# An antibody Fv against a deazaflavin-dependent nitroreductase

The surface covered by this antibody was a patchwork of helices, loops and a little strand, where aromatic side chains lay among polar and charged ones. It belonged to a nitroreductase family deazaflavin-dependent oxidoreductase from Actinomycetota.

The target sequence: MSKTITQNATPPTPIIDSPTDWVRKHINTYVATDGADGHNYKGVMSMLLTTQGRKTGAWNRSALFYGSDGDDVILIASNGGAPKHPLWYENLVQNAQVWVQVGSDKYWATAIVTDPQDPLSQHSRLWALMCEVWPAYNEYQVTADAVGRVIPLVILRRN

The starting Fv: VH: QVQLQQSGPRLVRPSQTLSLTCAISGDSILTDFRAWSWIRQSPSRGLEWLGRTYRYETLRNDYAVSVKSRITVNPDTSRNQFTLQLNSVTPEDTALYYCARSEIGFELLNLPFDYWGQGTLVTVSS VL: QSALTQPASVSGSPGQSITISCTGTSSDIGLNLFVSWYQQHPDKAPKVLLYELDKRASGVSSRFSGSKSGNTASLTISGLQAEDQADYHCSSFLSISRLVFGGGTKLTVL

Predicted complex (target, then binder):
């Protein structure tokens, strides 16, 4: 679908939020306050990511910690080091057009996955950036190594 | 109402395995995003978190770096309980051991411990 | 060594306000969403008072409040009562392998 600047500000509908009670309450507050409550969550920055489920076509919203690299939003698809990637990552691999909310800023973005094996990759630098946000990511990678999973990094670039 | 009831021996010899059990009533070990921890308290170390078991997509365990090589926390879903095994104990493992419940937040954050067992004083001595 | 430093003891008289500090590095407190406070009476398990810095657990008196400034979280007890005499512990989640407690503070009510 062709987009104008006006259409780039239009969110997908309908949006389905996380089933967990604590996370759903966080998302509701974030949305209701336009990010004033939730964006800077007591010293850790969080965002809302909406991805499209390829099988269902439904738009699913998640709450995530994020890093900033210039105007880009950086995410780690850690899933705690589990053998499988998180669903939101699998969704954006199939449809890289995602809806983003960072504080009061809401926009469409294109998801870009880094390649940790590329010698020109931003992967190592962005990983270090994200560990300043949440140091536990290093331990998640140790857990993922044990099951043969390389945790992806995702760059969200505003359209 | 949620209750955590501890059991296990109070005296363990050095080099042996310390084993404790925490039985859960009023909640389920299978509840998603609920963590079940072991915490110990001693005069020299204060409160020290040792590890947790929880369900997040699958059953998982996280262990404190200080004991990671010696600890196992096992859920027993059929009995609605979980156990601590701490191998190769020394007198420095003498402590009051607690089990405790918490919820899991963002990025596997451990939210506060809202229910605690009664405590089990374990002495490691010849 | 504890990553969170608390004073070993504090004291106050009935009716006064007292504050207990919990100080860490920027990676412990300055970035930390989930500082919690526990009250522990002699021979009892700890009981959560505050979580997420300043939220009171169910049934906890409004005399207990929490705050943070820089790398120091604070528990304030107003209108001090005899039953407030206890040990107080702060805690913070640093990583999946590092959930830490402060060394504890003994509050004496004189």
């Amino acid at each position: 679908m062709s987009k104008t600047i006006t259409q780039n500000a239009t969110p997908p509908t309908p949006i389905i939020d996380s089933p967990t009670d604590w996370v759903r309450k966080h998302i509701n507050t974030y949305v209701a306050t336009d990010g004033a409550d939730g964006h800077n969550y007591k010293g850790v920055m969080s965002m809302l990511l909406t991805t499209q489920g390829r099988k269902t076509g439904a738009w699913n919203r998640s709450a995530l910690f994020y890093g900033s690299d210039g105007d880009d939003v950086i995410l780690i698809a850690s899933n705690g080091g589990a053998p499988k990637h998180p669903l939101w990552y699998e969704n954006l691999v199939q449809n890289a057009q995602v809806w983003v909310q960072v504080g009061s800023d809401k926009y469409w973005a294109t998801a870009i996955v880094t390649d940790p094996q590329d010698p020109l990759s931003q992967h190592s630098r962005l990983w270090a950036l994200m560990c300043e946000v949440w140091p536990a990511y290093n331990e998640y990678q140790v857990t993922a190594d044990a099951v043969g999973r390389v945790i992806p990094l995702v760059i969200l670039r505003r359209n | 109402q949620v209750q955590l009831q501890q059991s296990g021996p109070r005296l363990v010899r050095p080099s042996q395995t310390l084993s404790l059990t925490c039985a859960i009533s009023g909640d389920s070990i299978l509840t998603d995003f609920r963590a079940w921890s072991w915490i110990r308290q001693s005069p020299s170390r204060g409160l020290e978190w040792l590890g947790r078991t929880y369900r997040y997509e699958t059953l998982r365990n996280d262990y404190a770096v200080s004991v990671k090589s010696r600890i196992t926390v096992n859920p027993d879903t059929s009995r609605n309980q979980f156990t601590l095994q701490l191998n190769s104990v020394t007198p420095e493992d003498t402590a009051l051991y607690y089990c405790a419940r918490s919820e899991i937040g963002f990025e596997l954050l451990n939210l506060p411990f809202d229910y605690w067992g009664q405590g089990t004083l374990v002495t490691v001595s010849s | 060594q504890s990553a969170l430093t608390q004073p070993a003891s504090v004291s106050g008289s009935p009716g006064q306000s007292i504050t207990i500090s919990c100080t860490g590095t920027s990676s412990d407190i300055g970035l930390n969403l989930f500082v919690s406070w526990y009250q522990q009476h002699p021979d009892k398990a700890p009981k959560v008072l505050l979580y997420e810095l300043d939220k009171r657990a169910s049934g906890v008196s409004s005399r207990f409040s929490g705050s943070k400034s820089g790398n120091t979280a604070s528990l304030t007890i107003s209108g001090l009562q005899a039953e407030d005499q206890a040990d107080y512990h702060c805690s913070s989640f640093l990583s999946i392998s590092r959930l830490v407690f402060g060394g504890g503070t003994k509050l004496t009510v004189l």

Every structure and binding outcome here was predicted by computer, and none was measured. Heavy- and light-chain residues carry the prefixes H: and L:, target residues carry none, and numbering runs sequentially along each chain. Each round began from the best design so far, the parent sequence.

## CDR-H3 beside Ser78 and Tyr137

Round 1 tried H:p.Glu107Asp, and predicted binding was unchanged. The glutamate had rested against Phe65 and Tyr137 and hydrogen-bonded to Ser78 and Tyr137, with a backbone bond to Tyr140. The shorter aspartate kept only Ser78, but added bonds to the backbone of Asn79 and Gly80. That looked like an even trade, and the glutamate stayed.

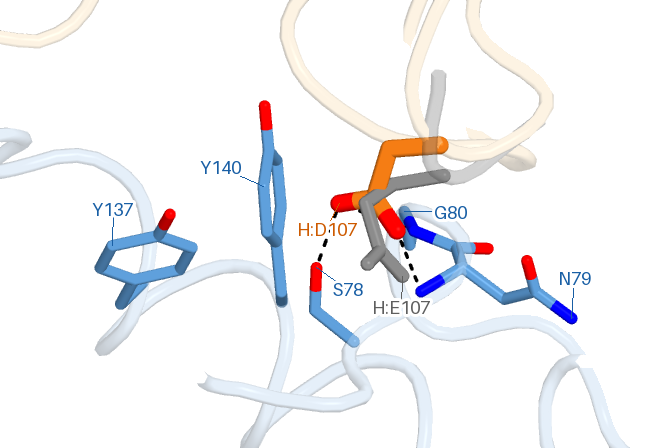
H:p.Glu107Asp, with the old side chain gray, the new one orange, and target residues including Ser78, Asn79 and Gly80 blue. The close-ups each come from a single predicted structure, whose polar contacts are dashed; a bond that most other predictions lack is treated as absent in the text.

In round 2, H:p.Glu107Leu was predicted to weaken binding. Leucine nestled among Phe65, Trp134, Tyr137 and Tyr140, but could not form the side-chain bonds to Ser78 and Tyr137. Since both acids did better, this site seemed to value a hydrogen-bond acceptor despite its aromatic walls.

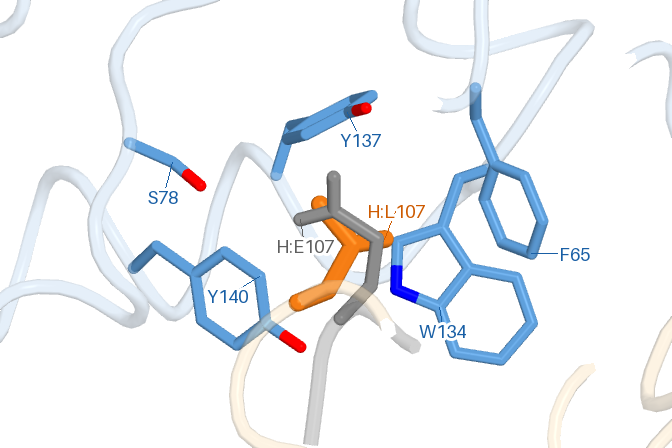
H:p.Glu107Leu among Phe65, Ser78, Trp134, Tyr137 and Tyr140.

## The light chain around Lys42 and Val44

Round 3 paired L:p.Leu31Gln with L:p.Asp54Glu and was predicted to be neutral. In CDR-L1, the leucine had only grazed Val44 and Glu132, while glutamine leaned on Pro135. In CDR-L2, the longer acid preserved the salt bridge to Lys42. A backbone hydrogen bond also appeared between L:Ile96 and Gly80, without net benefit.

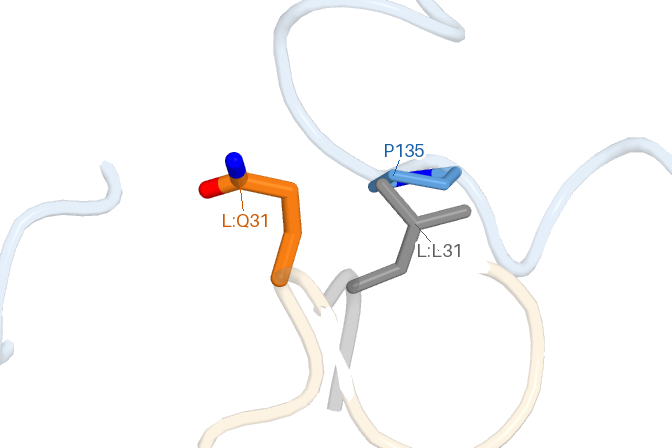
L:p.Leu31Gln beside the target's Pro135.

L:p.Asp54Thr, in round 4, came out behind in the prediction. Threonine lost the salt bridge to Lys42 and found no lasting contact in its place. Taken with the previous round, this suggested that the negative charge mattered more than the length of the side chain carrying it.

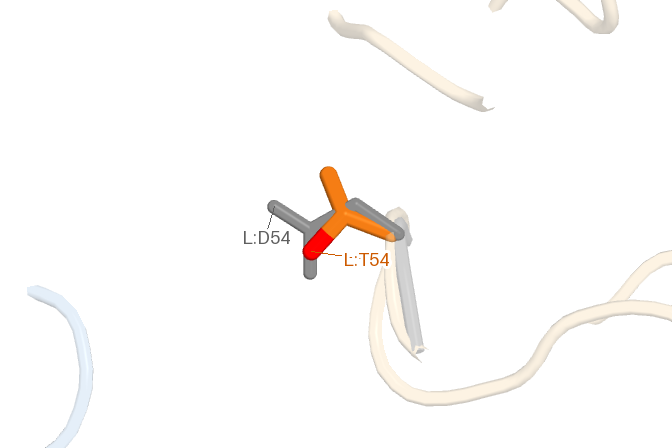
L:p.Asp54Thr, with no target residue near enough to be drawn.

Round 5 combined H:p.Leu108Gln and L:p.Leu33Phe, leaving predicted binding about the same. H:Leu108 had merely brushed Gly80, whereas glutamine lay against Asn79 and Gly80 and hydrogen-bonded to Asn79. The phenylalanine covered Tyr41, Lys42, Val44 and Phe65, just as L:Leu33 had. The new polar bond may only have repaid the cost of shedding water.

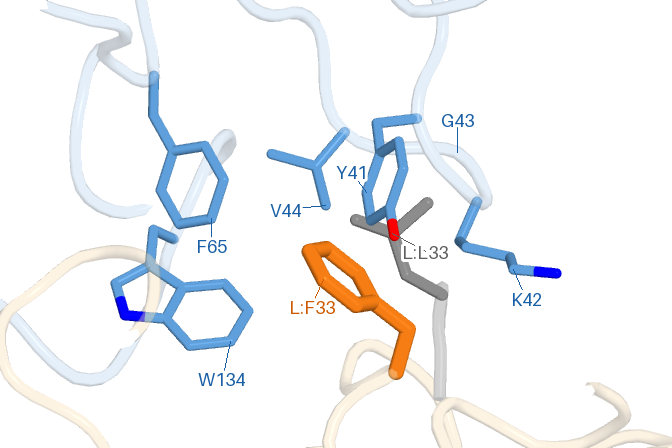
L:p.Leu33Phe with Tyr41, Lys42, Val44 and Phe65.

Round 6 took L:p.Leu31Gln alone, which was predicted to be neutral. The faint contacts with Val44 and Glu132 disappeared, and this time glutamine had no consistent partner. The position apparently contributed little with either residue.

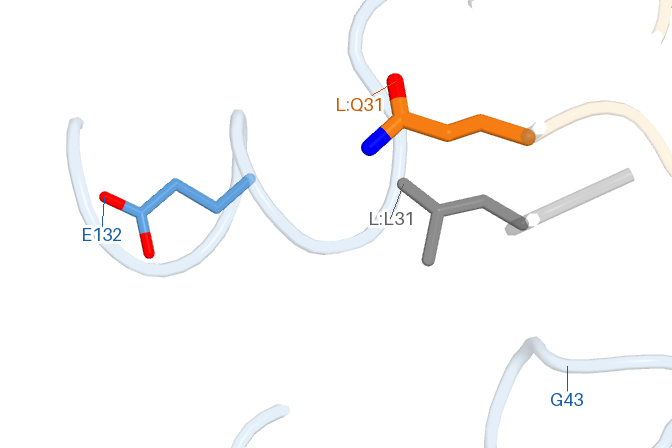
L:p.Leu31Gln near Gly43 and Glu132.

With L:p.Leu33Met in round 7, the design came out level in the prediction. Methionine held on to Lys42 and Val44 but let go of Tyr41 and Phe65, while neighbouring L:Asn32 met Trp134. This patch seemed to accept several hydrophobic shapes. The parent sequence was still the starting one.

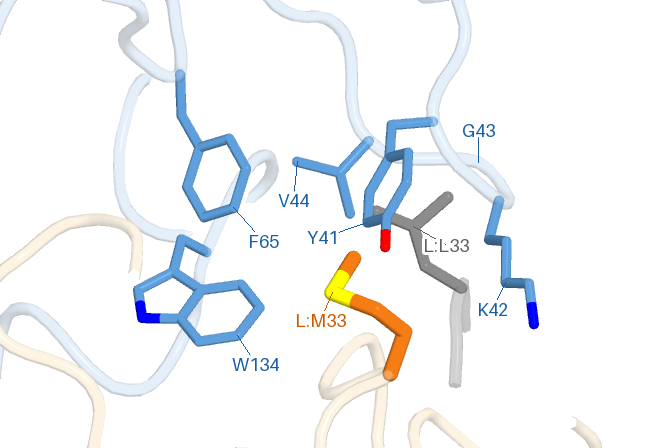
L:p.Leu33Met with Tyr41, Lys42, Val44, Phe65 and Trp134.

## The surface from Gly80 to Trp134 and Tyr140

Round 8 introduced L:p.Ser97Lys in CDR-L3, and predicted binding was reduced. Neither residue made a persistent contact with the target, and L:Leu94 even gained one with Ala136. The contacts did not explain this result.

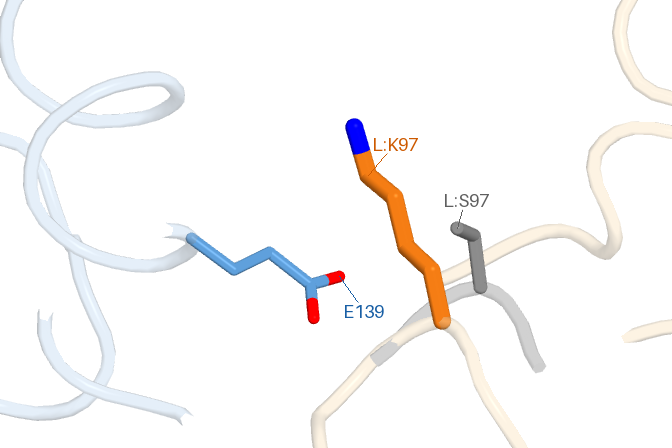
L:p.Ser97Lys near the target's Glu139.

In round 9, H:p.Leu108Gly was predicted to be deleterious. Leucine had scarcely reached Gly80, and glycine only skimmed Gly80 and Tyr140, so little direct contact was lost. Glutamine had been tolerated here in a paired mutation, which suggested that removing the side chain entirely might have made CDR-H3 too flexible.

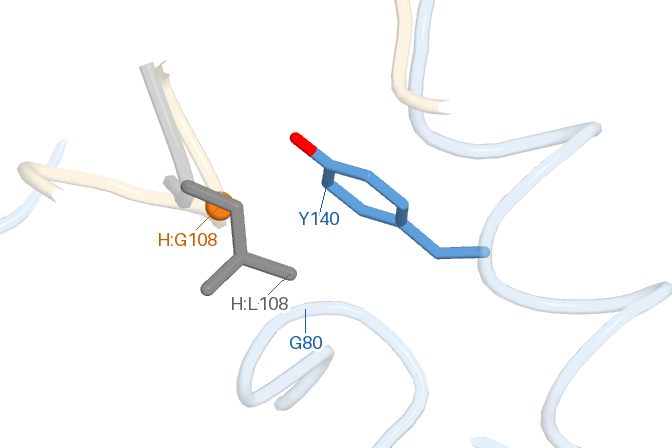
H:p.Leu108Gly with Gly80 and Tyr140.

Round 10 brought L:p.Leu33Trp together with L:p.Phe34Ser, and predicted binding held steady. Tryptophan kept Val44 and reached Trp134, giving up Tyr41, Lys42 and Phe65. Serine lost the phenylalanine's contacts with Trp22 and Tyr41. The larger ring may have compensated for its smaller neighbour, but neither mutation was tested alone, and neither was kept.

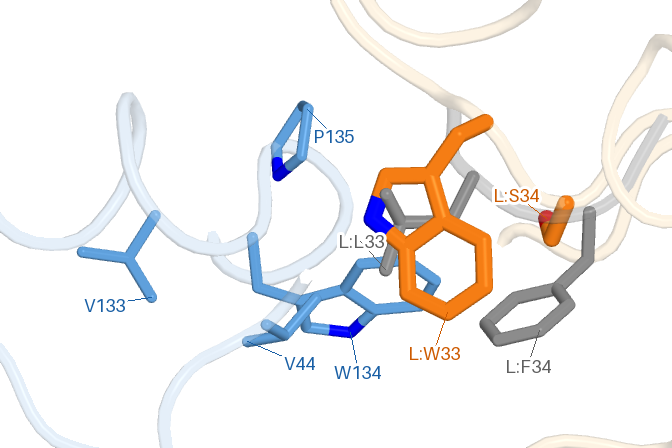
L:p.Leu33Trp and L:p.Phe34Ser with Val44, Val133, Trp134 and Pro135.

Round 11 tried L:p.Ile96Pro, which came out ahead in the prediction and entered the parent sequence. Isoleucine had made only glancing contact with Tyr140 and Thr143, whereas proline settled against Glu139 and Tyr140. Elsewhere, H:Arg60 hydrogen-bonded to the Gly80 backbone, H:Ile104 made a backbone bond to Trp22, and H:Leu108 closed on Gly80. A more compact residue in CDR-L3 may have let both chains sit closer.

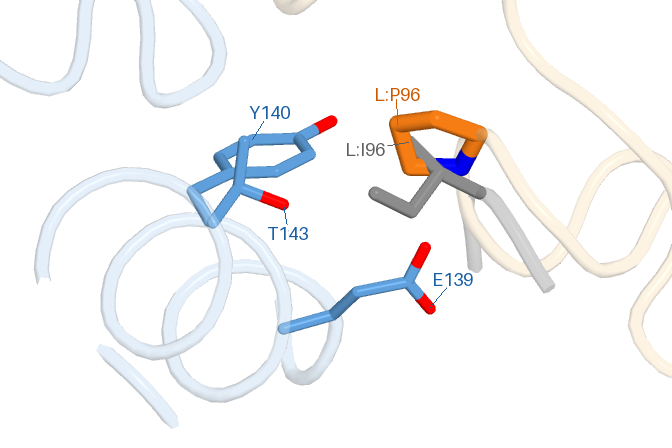
L:p.Ile96Pro beside Glu139, Tyr140 and Thr143.

## CDR-H2, CDR-L2 and their neighbouring loops

In round 12, H:p.Arg60Gln with H:p.Gly105Val was predicted to weaken binding relative to the new parent sequence. Glutamine lost the bond to Gly80 and only grazed Ala82 and Pro83, while valine pressed on Trp22, which glycine had hardly touched. The Fv shifted, gaining contacts with Pro19, Ser46 and Leu87, but H:Ile104 lost its bond to Trp22, and H:Glu107 lost its Trp134 contact and its backbone bond to Tyr140. Either mutation could have been responsible.

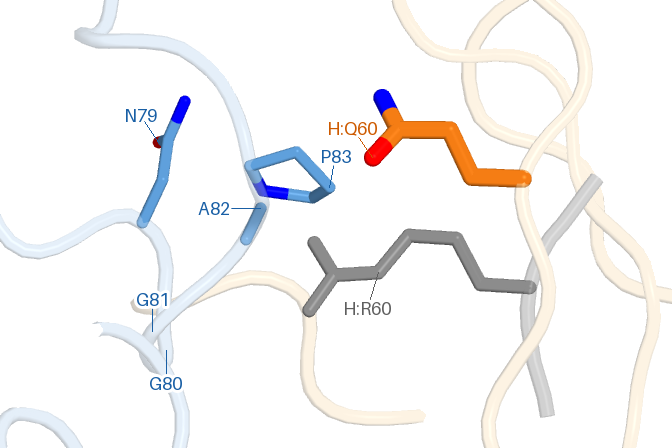
H:p.Arg60Gln beside the target loop from Asn79 to Pro83.

Round 13 tested L:p.Glu52Ile, and predicted binding fell. In this parent sequence the glutamate lay only loosely against Tyr41 and Lys42. Isoleucine made firmer contact with Lys42, but the bond from H:Arg60 to Gly80 disappeared. Removing an acid near the lysine plausibly cost some electrostatic attraction, which acts even without close contact.

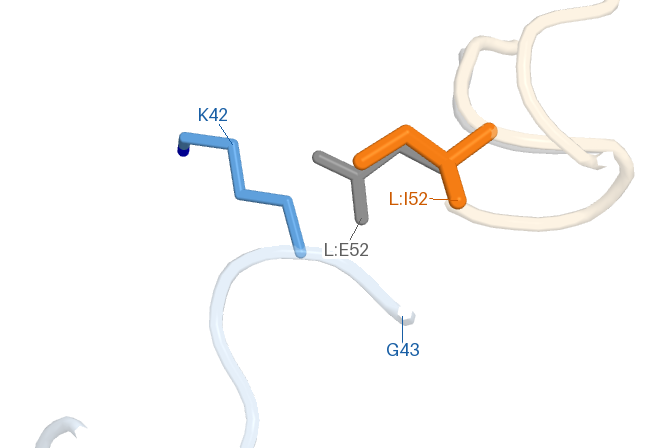
L:p.Glu52Ile with Lys42 and Gly43.

L:p.Pro96Asp, in round 14, came out far behind in the prediction. The snug fit against Glu139 and Tyr140 gave way to marginal contact with Gly80 and Tyr140. The Fv moved, and although L:Leu94 reached Ala136, the heavy chain lost hydrogen bonds to Gly80 and Trp22 and a contact with Trp134. A carboxylate probably suited this spot poorly, being both costly to bury and close to the like-charged Glu139.

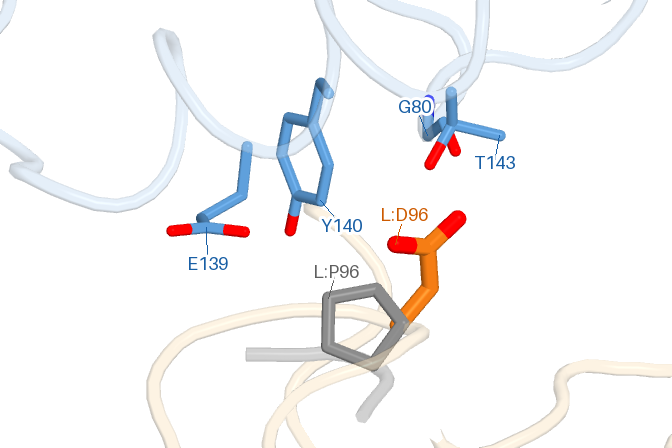
L:p.Pro96Asp with Gly80, Glu139, Tyr140 and Thr143.

## The heavy chain around Thr20 and Trp22

Round 15 combined H:p.Phe33Gly and H:p.Phe106Leu; predicted binding improved, and both were carried forward. H:Phe106 had sat against Trp22, His26, Ala63 and Phe65, and leucine kept these while adding Val23 and Tyr41. In CDR-H1, glycine largely gave up the ring's contact with Thr20, but H:Asp32 now lay against Pro19 and Thr20 and hydrogen-bonded to the latter.

The Fv shifted here too, shedding the same heavy-chain contacts as in round 14, so those were evidently dispensable. Leucine may have fitted the hydrophobic hollow better, or glycine may have made room for its neighbour. No variant separated the two effects.

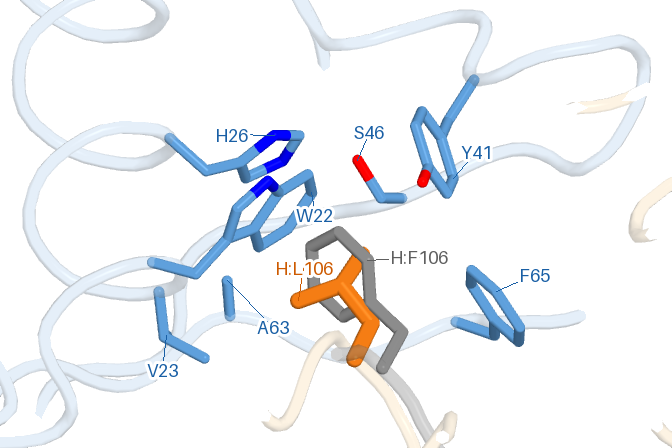
H:p.Phe106Leu among Trp22, Val23, His26, Tyr41, Ala63 and Phe65.

In round 16, H:p.Asp32Glu was predicted to be neutral, and the aspartate stayed. Glutamate still rested on Pro19 and Thr20, but lost the hydrogen bond to Thr20 and a backbone bond with Asp21, while H:Tyr56 slipped off Thr20. Those interactions seemed to add little overall.

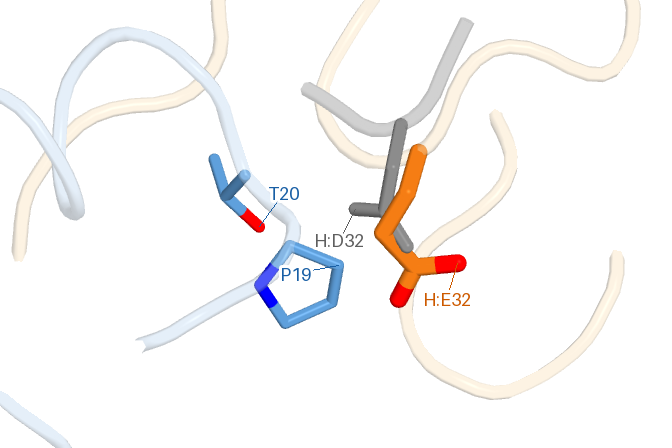
H:p.Asp32Glu beside Pro19 and Thr20.

## CDR-L3 between Gly80 and Tyr140

Round 17 tried L:p.Pro96Val, which was predicted to strengthen binding and was kept. Proline by then lay against Gly80 and Tyr140. Valine retained both and added a backbone hydrogen bond to Tyr140, and L:Phe93 gained contact with Trp134. Meanwhile, H:Asp32 loosened its hold on Thr20 and Asp21, and H:Glu107 lost its backbone bond to Tyr140. Valine may have offered a useful balance: nonpolar unlike aspartate, smaller than isoleucine, and free of proline's backbone constraints.

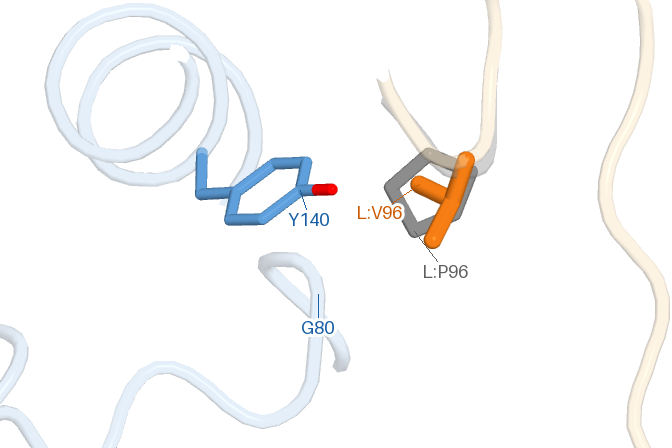
L:p.Pro96Val with Gly80 and Tyr140.

## The interface as a whole

The best design came from round 17 and finished far ahead of the start in the prediction. It carried H:p.Phe33Gly, H:p.Phe106Leu and L:p.Ile96Val.

Its sequence: VH: QVQLQQSGPRLVRPSQTLSLTCAISGDSILTDGRAWSWIRQSPSRGLEWLGRTYRYETLRNDYAVSVKSRITVNPDTSRNQFTLQLNSVTPEDTALYYCARSEIGLELLNLPFDYWGQGTLVTVSS VL: QSALTQPASVSGSPGQSITISCTGTSSDIGLNLFVSWYQQHPDKAPKVLLYELDKRASGVSSRFSGSKSGNTASLTISGLQAEDQADYHCSSFLSVSRLVFGGGTKLTVL

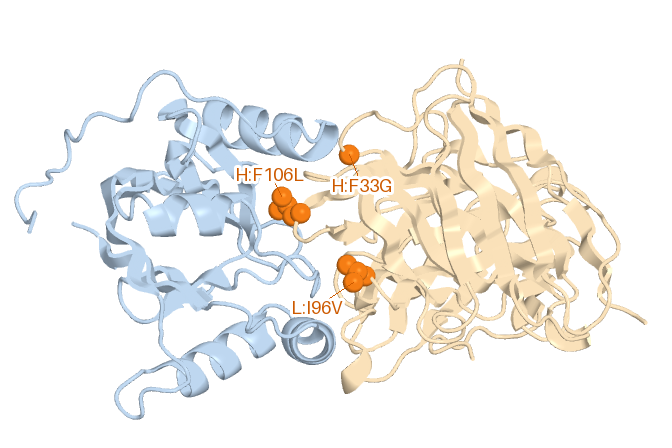
The final complex, with the target pale blue, the binder pale orange, and side chains that differ from the start as orange spheres.

What, then, did this target want? In CDR-H3, the predictions favored a hydrophobic residue at H:106, between Trp22 and Phe65, with leucine doing best in company with glycine at H:33. They favored an acid able to accept hydrogen bonds at H:107. Nearby, H:Leu109 and H:Leu111 covered Trp134 and Trp22 in the model, although neither was varied.

On the light chain, the predictions favored a compact nonpolar residue against Tyr140 at L:96, preferably valine, and acids at L:52 and L:54 facing Lys42. They tolerated several hydrophobic side chains at L:33, glutamine at L:31, and either acid at H:32. They argued against leucine at H:107, glycine at H:108, lysine at L:97, glutamine at H:60 paired with valine at H:105, removing either acid near Lys42, and above all aspartate at L:96.